Engineer: The target is a xylanase inhibitor C-terminal domain-containing protein from Brassicaceae, possibly a single domain of it: MASLSPSSHGLKILGYEIGRVMIEGVLICSTNGTANPVSNATVFLTCGGSTISLAEAVTDLYGAFTIVLNIIQTLLFDPSFCGIGTNLPNGGCGVEFPDDVVYAPLSLVGIGRTNNIFTAFYRAGPFS

The starting design is a 63-residue minibinder: MKFKSPEEMFDYYDNRFLEDVKKFRKKKGLPPTLVFDDEELEMYEKYKKAFKKIYKEYLKNNQ

This is the structural model for those sequences.
Amino acid sequence: MASLSPSSHGLKILGYEIGRVMIEGVLICSTNGTANPVSNATVFLTCGGSTISLAEAVTDLYGAFTIVLNIIQTLLFDPSFCGIGTNLPNGGCGVEFPDDVVYAPLSLVGIGRTNNIFTAFYRAGPFS
Amino acid sequence: MKFKSPEEMFDYYDNRFLEDVKKFRKKKGLPPTLVFDDEELEMYEKYKKAFKKIYKEYLKNNQ
Repeated sequence: MASLSPSSHGLKILGYEIGRVMIEGVLICSTNGTANPVSNATVFLTCGGSTISLAEAVTDLYGAFTIVLNIIQTLLFDPSFCGIGTNLPNGGCGVEFPDDVVYAPLSLVGIGRTNNIFTAFYRAGPFS
Repeated sequence: MKFKSPEEMFDYYDNRFLEDVKKFRKKKGLPPTLVFDDEELEMYEKYKKAFKKIYKEYLKNNQ
């Protein structure tokens, strides 16, 4: 039986208790050197490769998205298990198989204190 | 012109931000950190605004 981590204090980075997570990224299809932003697409934060999302966002006109986790969602977040997924059905990126899920890992940019809450800032990408 | 992907662009500008924070902190006699104070968070917001402008130009040039 696997032992659970005693991280009952939630996410801790560099000795700081993290109370908020911000994830930013862009969803772009590059086909034959042409970069096409994927606008109005739902992206979802999943952990462990699950299709059950912890949080969601919709890409803007430029394919950009921001996901902000509240305190509860931050407790469930694990940067080594979680990433951003999206479905890119026909016409998204020229994928021959519909309903392919593309996935992006997360990279820590830094930690900031905002309104006495430590926020971890992540960048999503690349999508593959 | 220089970037092959948006991810390469993000990496470049995130690292430039981190280097600028390191320089800013060194002038104050502080060690490097990934934990930003209010001034450094303001620097981050300015970098994100500059990035958005450059990103839009990247999209136009790669259409």

Where do they meet?

Analyst: Two binder helices lie against a site made mostly of strands, including target Val26, Ile28 and Arg123, with target Tyr62 contributed by a loop. The binder loop between the helices forms a backbone hydrogen bond with target Ile111. All structures and binding effects here are computed and would need confirming by experiment.

Engineer: In that binder loop, Leu34 touches target Leu14 and bonds to the backbone of Ile111, while Val35 rests against target Tyr16 and Ile111. Would Leu34Gly+Val35Tyr bind better or worse than the starting design?

Analyst: Worse, by prediction, and the variant cannot be placed reliably on the target. Glycine may loosen the loop and tyrosine may crowd it, but their effects cannot be separated. The starting design remains the parent sequence, the one that receives the next substitution.

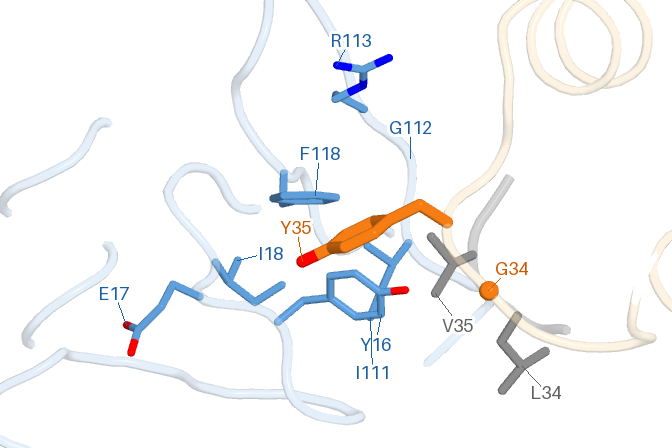
Leu34Gly+Val35Tyr laid onto the earlier pose near target Tyr16 and Ile111, with old side chains gray, new ones orange and target residues blue. Here and below, any dashes link polar atoms that lie close in one sampled model; some don't hold up in repeat predictions, and the text doesn't count them.

Engineer: Val35Leu changes only the valine touching target Tyr16 and Ile111. Is it beneficial, detrimental or neutral?

Analyst: Detrimental in the prediction, with no trustworthy pose. Leucine is still hydrophobic, so shape may matter: valine branches close to the backbone and favors the extended conformation suited to pairing with a strand.

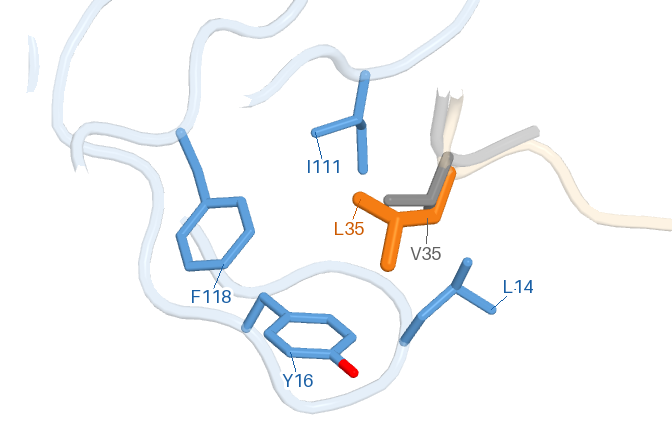
Val35Leu beside target Leu14, Tyr16, Ile111 and Phe118.

Engineer: What's the verdict on Val35Phe, which replaces that same valine by target Tyr16 and Ile111 with an aromatic residue?

Analyst: Unfavorable: weaker predicted binding. Its contacts are uncertain, but a rigid ring may be hard to accommodate where the compact valine fits.

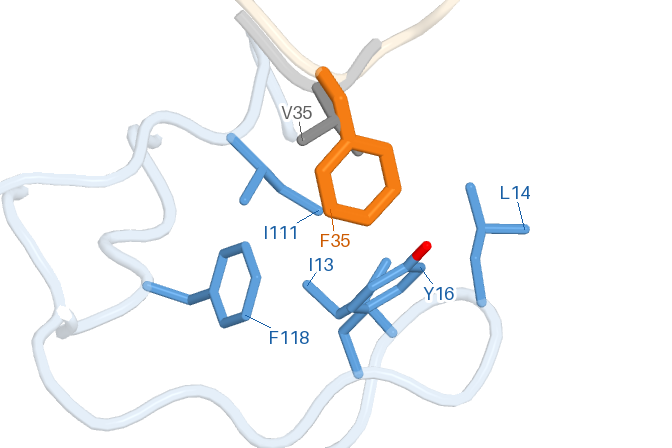
Val35Phe near target Leu14, Tyr16 and Ile111.

Engineer: In the binder's first helix, Pro6 leans on target Ile28. What does Pro6Val do to the interaction?

Analyst: Nothing notable; the modelled interaction holds. Valine also touches target Ile28, while binder Glu7 loses contact with target Gly125. One small nonpolar residue seems to stand in for another, and the parent sequence stays unchanged.

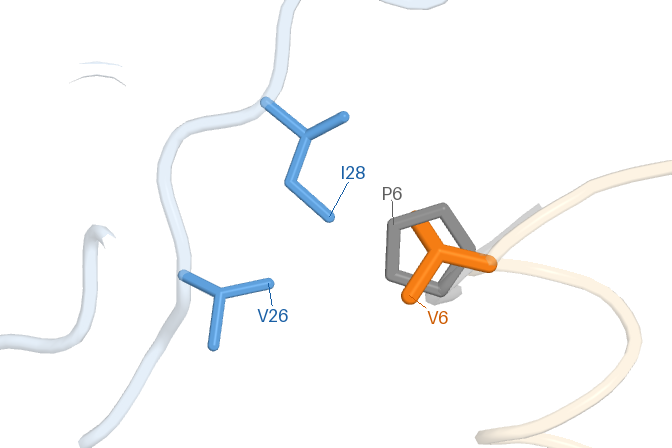
Pro6Val with target Val26 and Ile28.

Engineer: Pro6Phe+Asn62Glu changes that neighbor of target Ile28 along with binder Asn62, whose backbone bonds to target Ala35. Better or worse than the parent sequence?

Analyst: It is predicted to be worse, and no dependable pose emerges. The ring could be too large, or the new charge could disturb the binder's tail; neither substitution can be blamed individually.

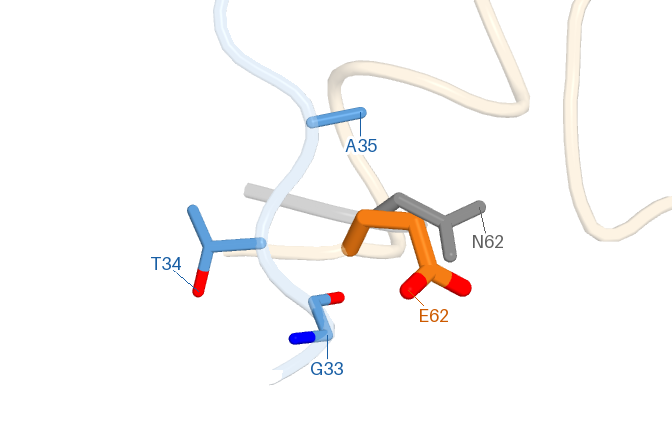
Asn62Glu laid onto the earlier pose by target Gly33, Thr34 and Ala35.

Engineer: Binder loop residue Phe36 lies over target Gly110 and shares a backbone hydrogen bond with Ile111. Which label fits Phe36Tyr?

Analyst: Detrimental, as computed. The placement is uncertain, though the added hydroxyl might lose contact with water without finding a bonding partner.

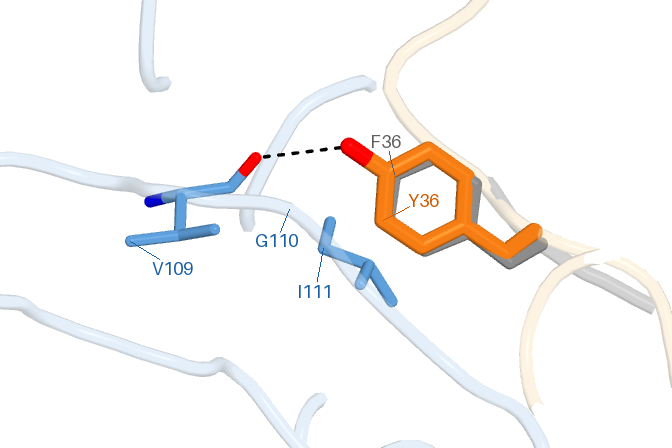
Phe36Tyr alongside target Val109, Gly110 and Ile111.

Engineer: Asp14, in the binder's first helix, makes a salt bridge with target Arg123. What's the verdict on Asp14Ser?

Analyst: Unfavorable: binding is expected to weaken. There is no reliable pose to inspect, but serine is uncharged, so losing the salt bridge is a plausible cause.

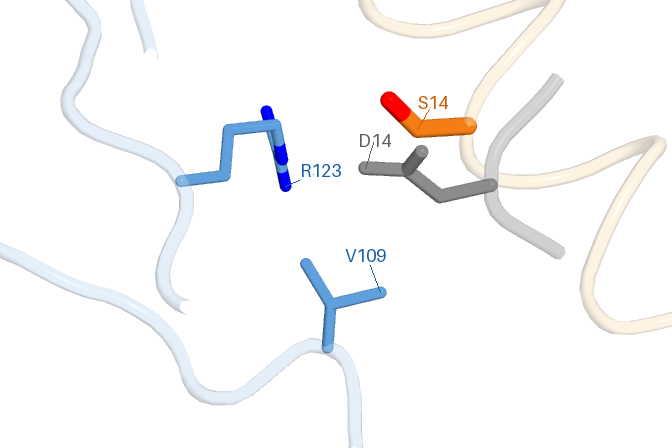
Asp14Ser near target Val109 and Arg123.

Engineer: Tyr55, in the binder's second helix, touches target Val26, Ile28 and Tyr62 and hydrogen bonds to the Tyr62 backbone. Binder Val35 meets target Tyr16 and Ile111. What does Val35Phe+Tyr55Met do?

Analyst: It greatly loosens the predicted interaction, leaving no credible pose. Val35Phe alone costs less, which suggests that flexible methionine adds to the damage in this pairing. Its effect alone is unknown.

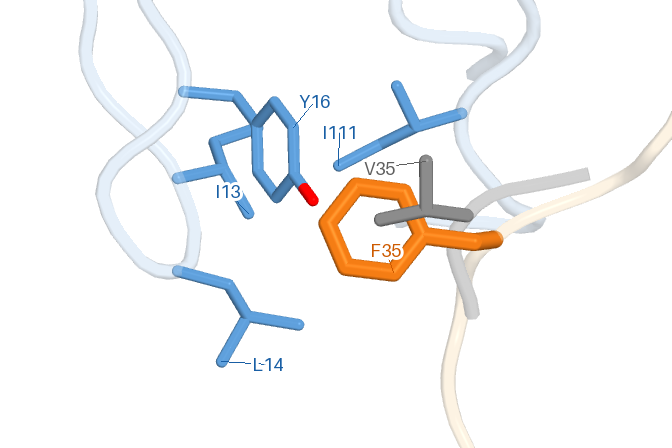
Val35Phe from the paired variant, with target Leu14, Tyr16 and Ile111.

Engineer: Would Asp14Ala, at the binder's salt bridge to target Arg123, bind better or worse?

Analyst: Worse than the parent sequence, by prediction, again without a settled pose. Alanine suits helices well, so the result points toward the missing charge, as it does with serine.

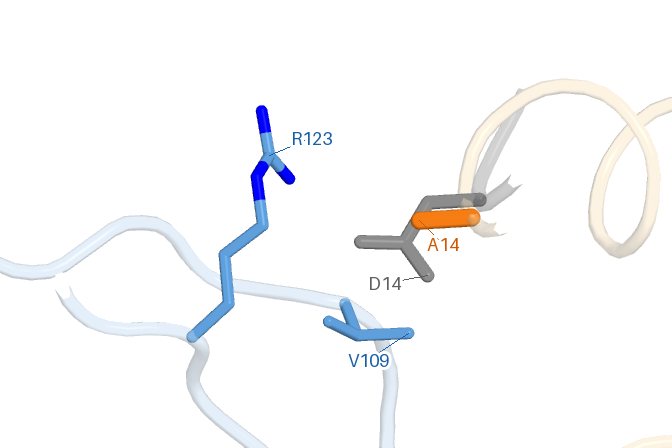
Asp14Ala near target Val109 and Arg123.

Engineer: Leu59, late in the binder's second helix, sits against target Pro37 and Tyr62. How would you label Leu59Phe?

Analyst: Detrimental in the model. The new contacts are unresolved; a flat ring may fit between those residues less readily than leucine. The parent sequence is still the starting design.

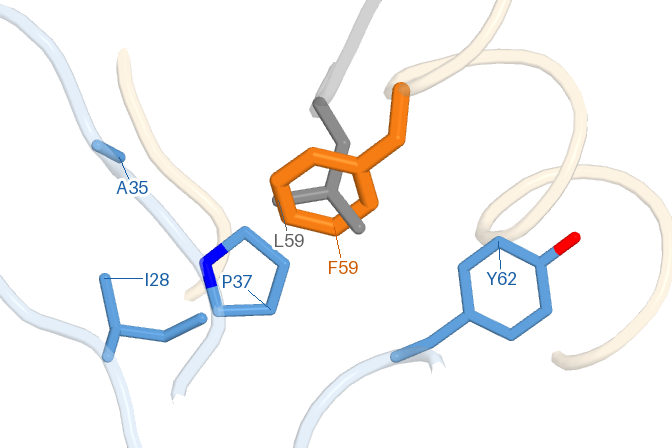
Leu59Phe among target Ile28, Ala35, Pro37 and Tyr62.

Engineer: Phe10, in the binder's first helix, covers target Gly25, Val26 and Arg123. What's the verdict on Phe10Gln?

Analyst: Favorable: stronger predicted binding, so this becomes the parent sequence. Glutamine touches only target Arg123. Binder Tyr44 gains a hydrogen bond to that arginine, and binder Phe51 reaches target Val26. Binder Glu7 loses target Gly125, and binder Asn62 loses its bond to target Ala35. A slimmer, polar neighbor may suit the arginine and let nearby side chains settle.

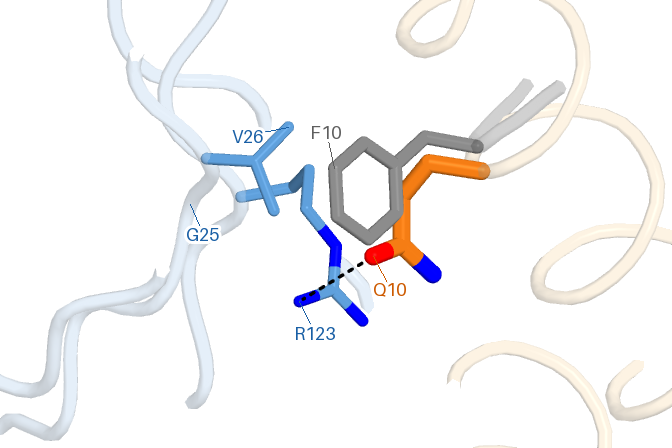
Phe10Gln with target Gly25, Val26 and Arg123.

Engineer: In this parent sequence, Pro6 touches target Ile28 and Ala35. What does Pro6Val do here?

Analyst: It tightens the modelled interaction and is carried forward. Valine contacts only target Ile28, so the contacts don't explain the gain. Since the same substitution is neutral in the starting design, its value appears to depend on binder Gln10.

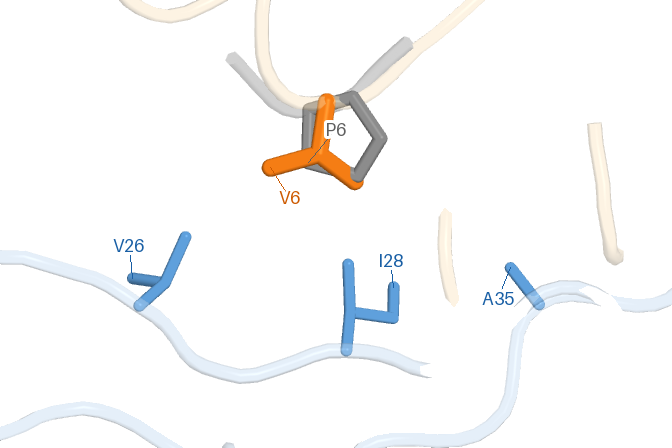
Pro6Val with target Val26, Ile28 and Ala35.

Engineer: Binder Tyr55 still meets target Val26, Ile28 and Tyr62, with its hydrogen bond to the Tyr62 backbone. Would Tyr55Leu bind better or worse?

Analyst: Better, as predicted, and it joins the parent sequence. Leucine keeps target Val26 and Tyr62 but gives up Ile28 and the hydrogen bond. Binder Val6 now reaches target Val26, and binder Leu59 reaches target Ala35. The smaller side chain may let both helices nestle closer.

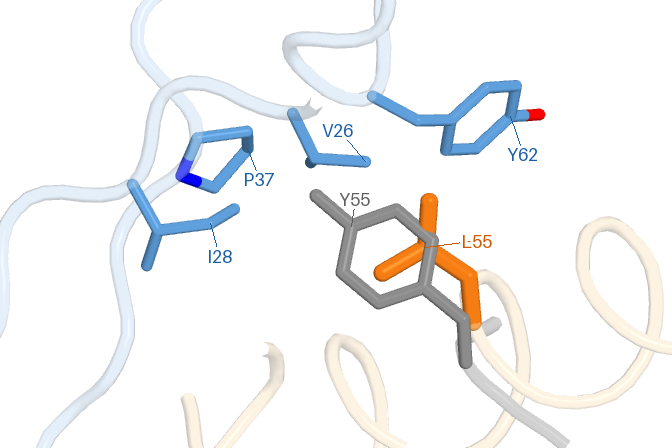
Tyr55Leu among target Val26, Ile28, Pro37 and Tyr62.

Engineer: Binder Asp14 pairs with target Arg123, and binder Leu34 touches target Leu14 and bonds to Ile111. Is Asp14Val+Leu34Met beneficial, detrimental or neutral?

Analyst: Detrimental, by prediction. Valine touches target Val109, while methionine keeps leucine's contacts and adds target Gly110. Binder Asp11 takes over the salt bridge to target Arg123. That may be a poor replacement, in line with the other Asp14 substitutions, though methionine could also contribute.

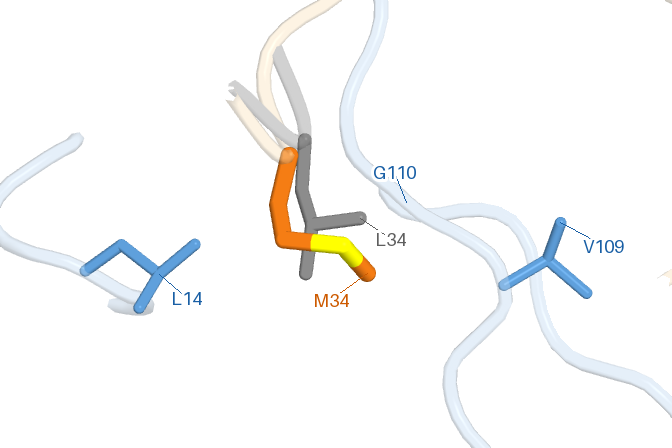
Leu34Met beside target Leu14, Val109 and Gly110.

Engineer: What's the verdict on Val35Trp, at the binder loop's contact with target Tyr16 and Ile111?

Analyst: Unfavorable: weaker computed binding. Tryptophan spreads over target Ile111, Gly112, Arg113 and Phe118 but leaves Tyr16, and binder Phe36 gains packing against target Ile111. Broader contact apparently cannot replace valine's compact fit.

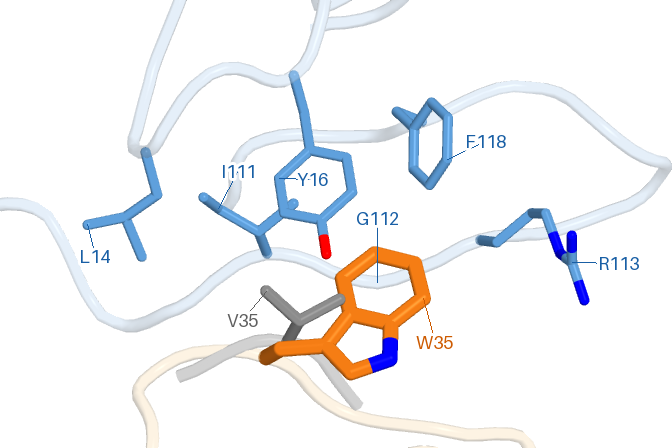
Val35Trp with target Tyr16, Ile111, Gly112, Arg113 and Phe118.

Engineer: Lys52, in the binder's second helix, currently forms a salt bridge with target Asp60 and rests on Tyr62. What does Lys52Arg do?

Analyst: Little; the predicted interaction holds. Arginine keeps the bridge and loses the contact with target Tyr62, suggesting that charge matters most here. The parent sequence retains lysine.

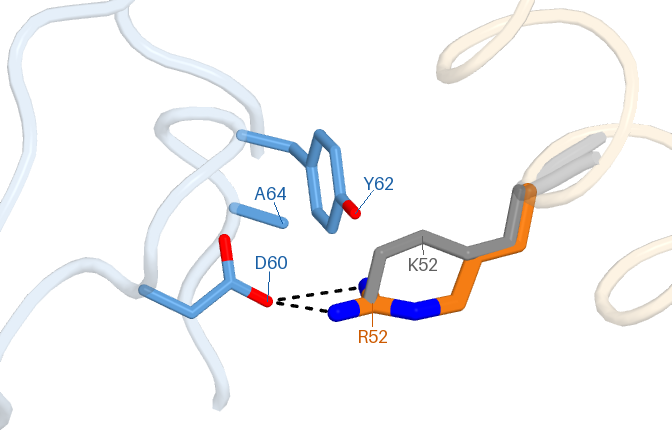
Lys52Arg near target Asp60, Tyr62 and Ala64.

Engineer: Binder loop residue Thr33 has no lasting target contact, while Lys48 in the second helix lies against target Glu24 in a salt bridge. Would Thr33Ser+Lys48Arg bind better or worse?

Analyst: Better in the prediction, and both are kept. Serine also lacks a steady contact, and arginine preserves the packing and bridge with target Glu24. Binder Phe36 gains packing on target Ile111, while binder Phe51 loses target Val26. Arginine may offer better bridging geometry, or serine may relax the loop, but neither can take sole credit.

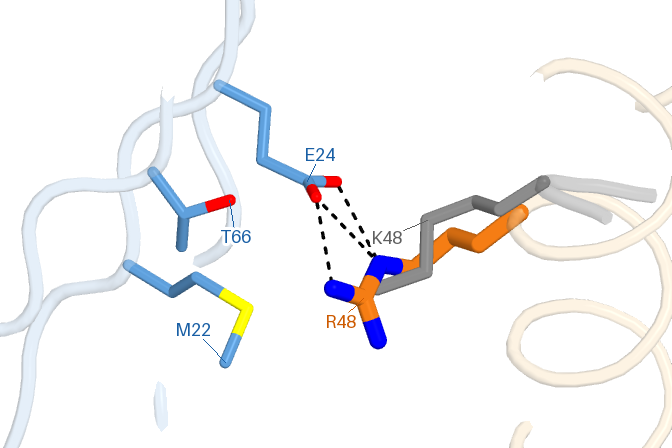
Lys48Arg near target Met22, Glu24 and Thr66.

Engineer: Which design comes out best overall?

Analyst: The one carrying Pro6Val+Phe10Gln+Thr33Ser+Lys48Arg+Tyr55Leu. It is predicted to bind far better than the start, with a confidently modelled interface in which binder Asn62 again bonds to target Ala35. Its sequence is: MKFKSVEEMQDYYDNRFLEDVKKFRKKKGLPPSLVFDDEELEMYEKYRKAFKKILKEYLKNNQ

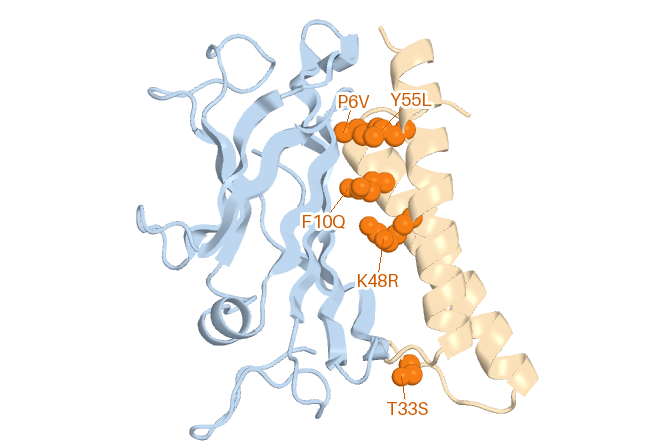
The final complex, with the target pale blue, the binder pale orange and side chains that differ from the start as orange spheres.

Engineer: What does this target want from a binder?

Analyst: The predictions favor a loop whose Leu34 and Phe36 backbones bond to target Ile111, with compact Val35 between them against target Leu14, Tyr16 and Ile111. Binder Leu41 and Tyr44 cover target Phe121 nearby, though no variant probes them.

They also favor complementary charges: binder Asp14 opposite target Arg123, and positive side chains at binder positions 48 and 52 opposite target Glu24 and Asp60. Beside that target arginine, glutamine does better than phenylalanine at binder position 10. The hydrophobic patch of target Val26, Ile28, Pro37 and Tyr62 is best served by modest aliphatic residues: binder Leu55, Leu59 and, once Gln10 is present, Val6.

The predictions argue against removing the charge at binder position 14, enlarging Val35, adding a hydroxyl to Phe36 or putting phenylalanine at 59. On this surface, fit appears to count for more than side chain size.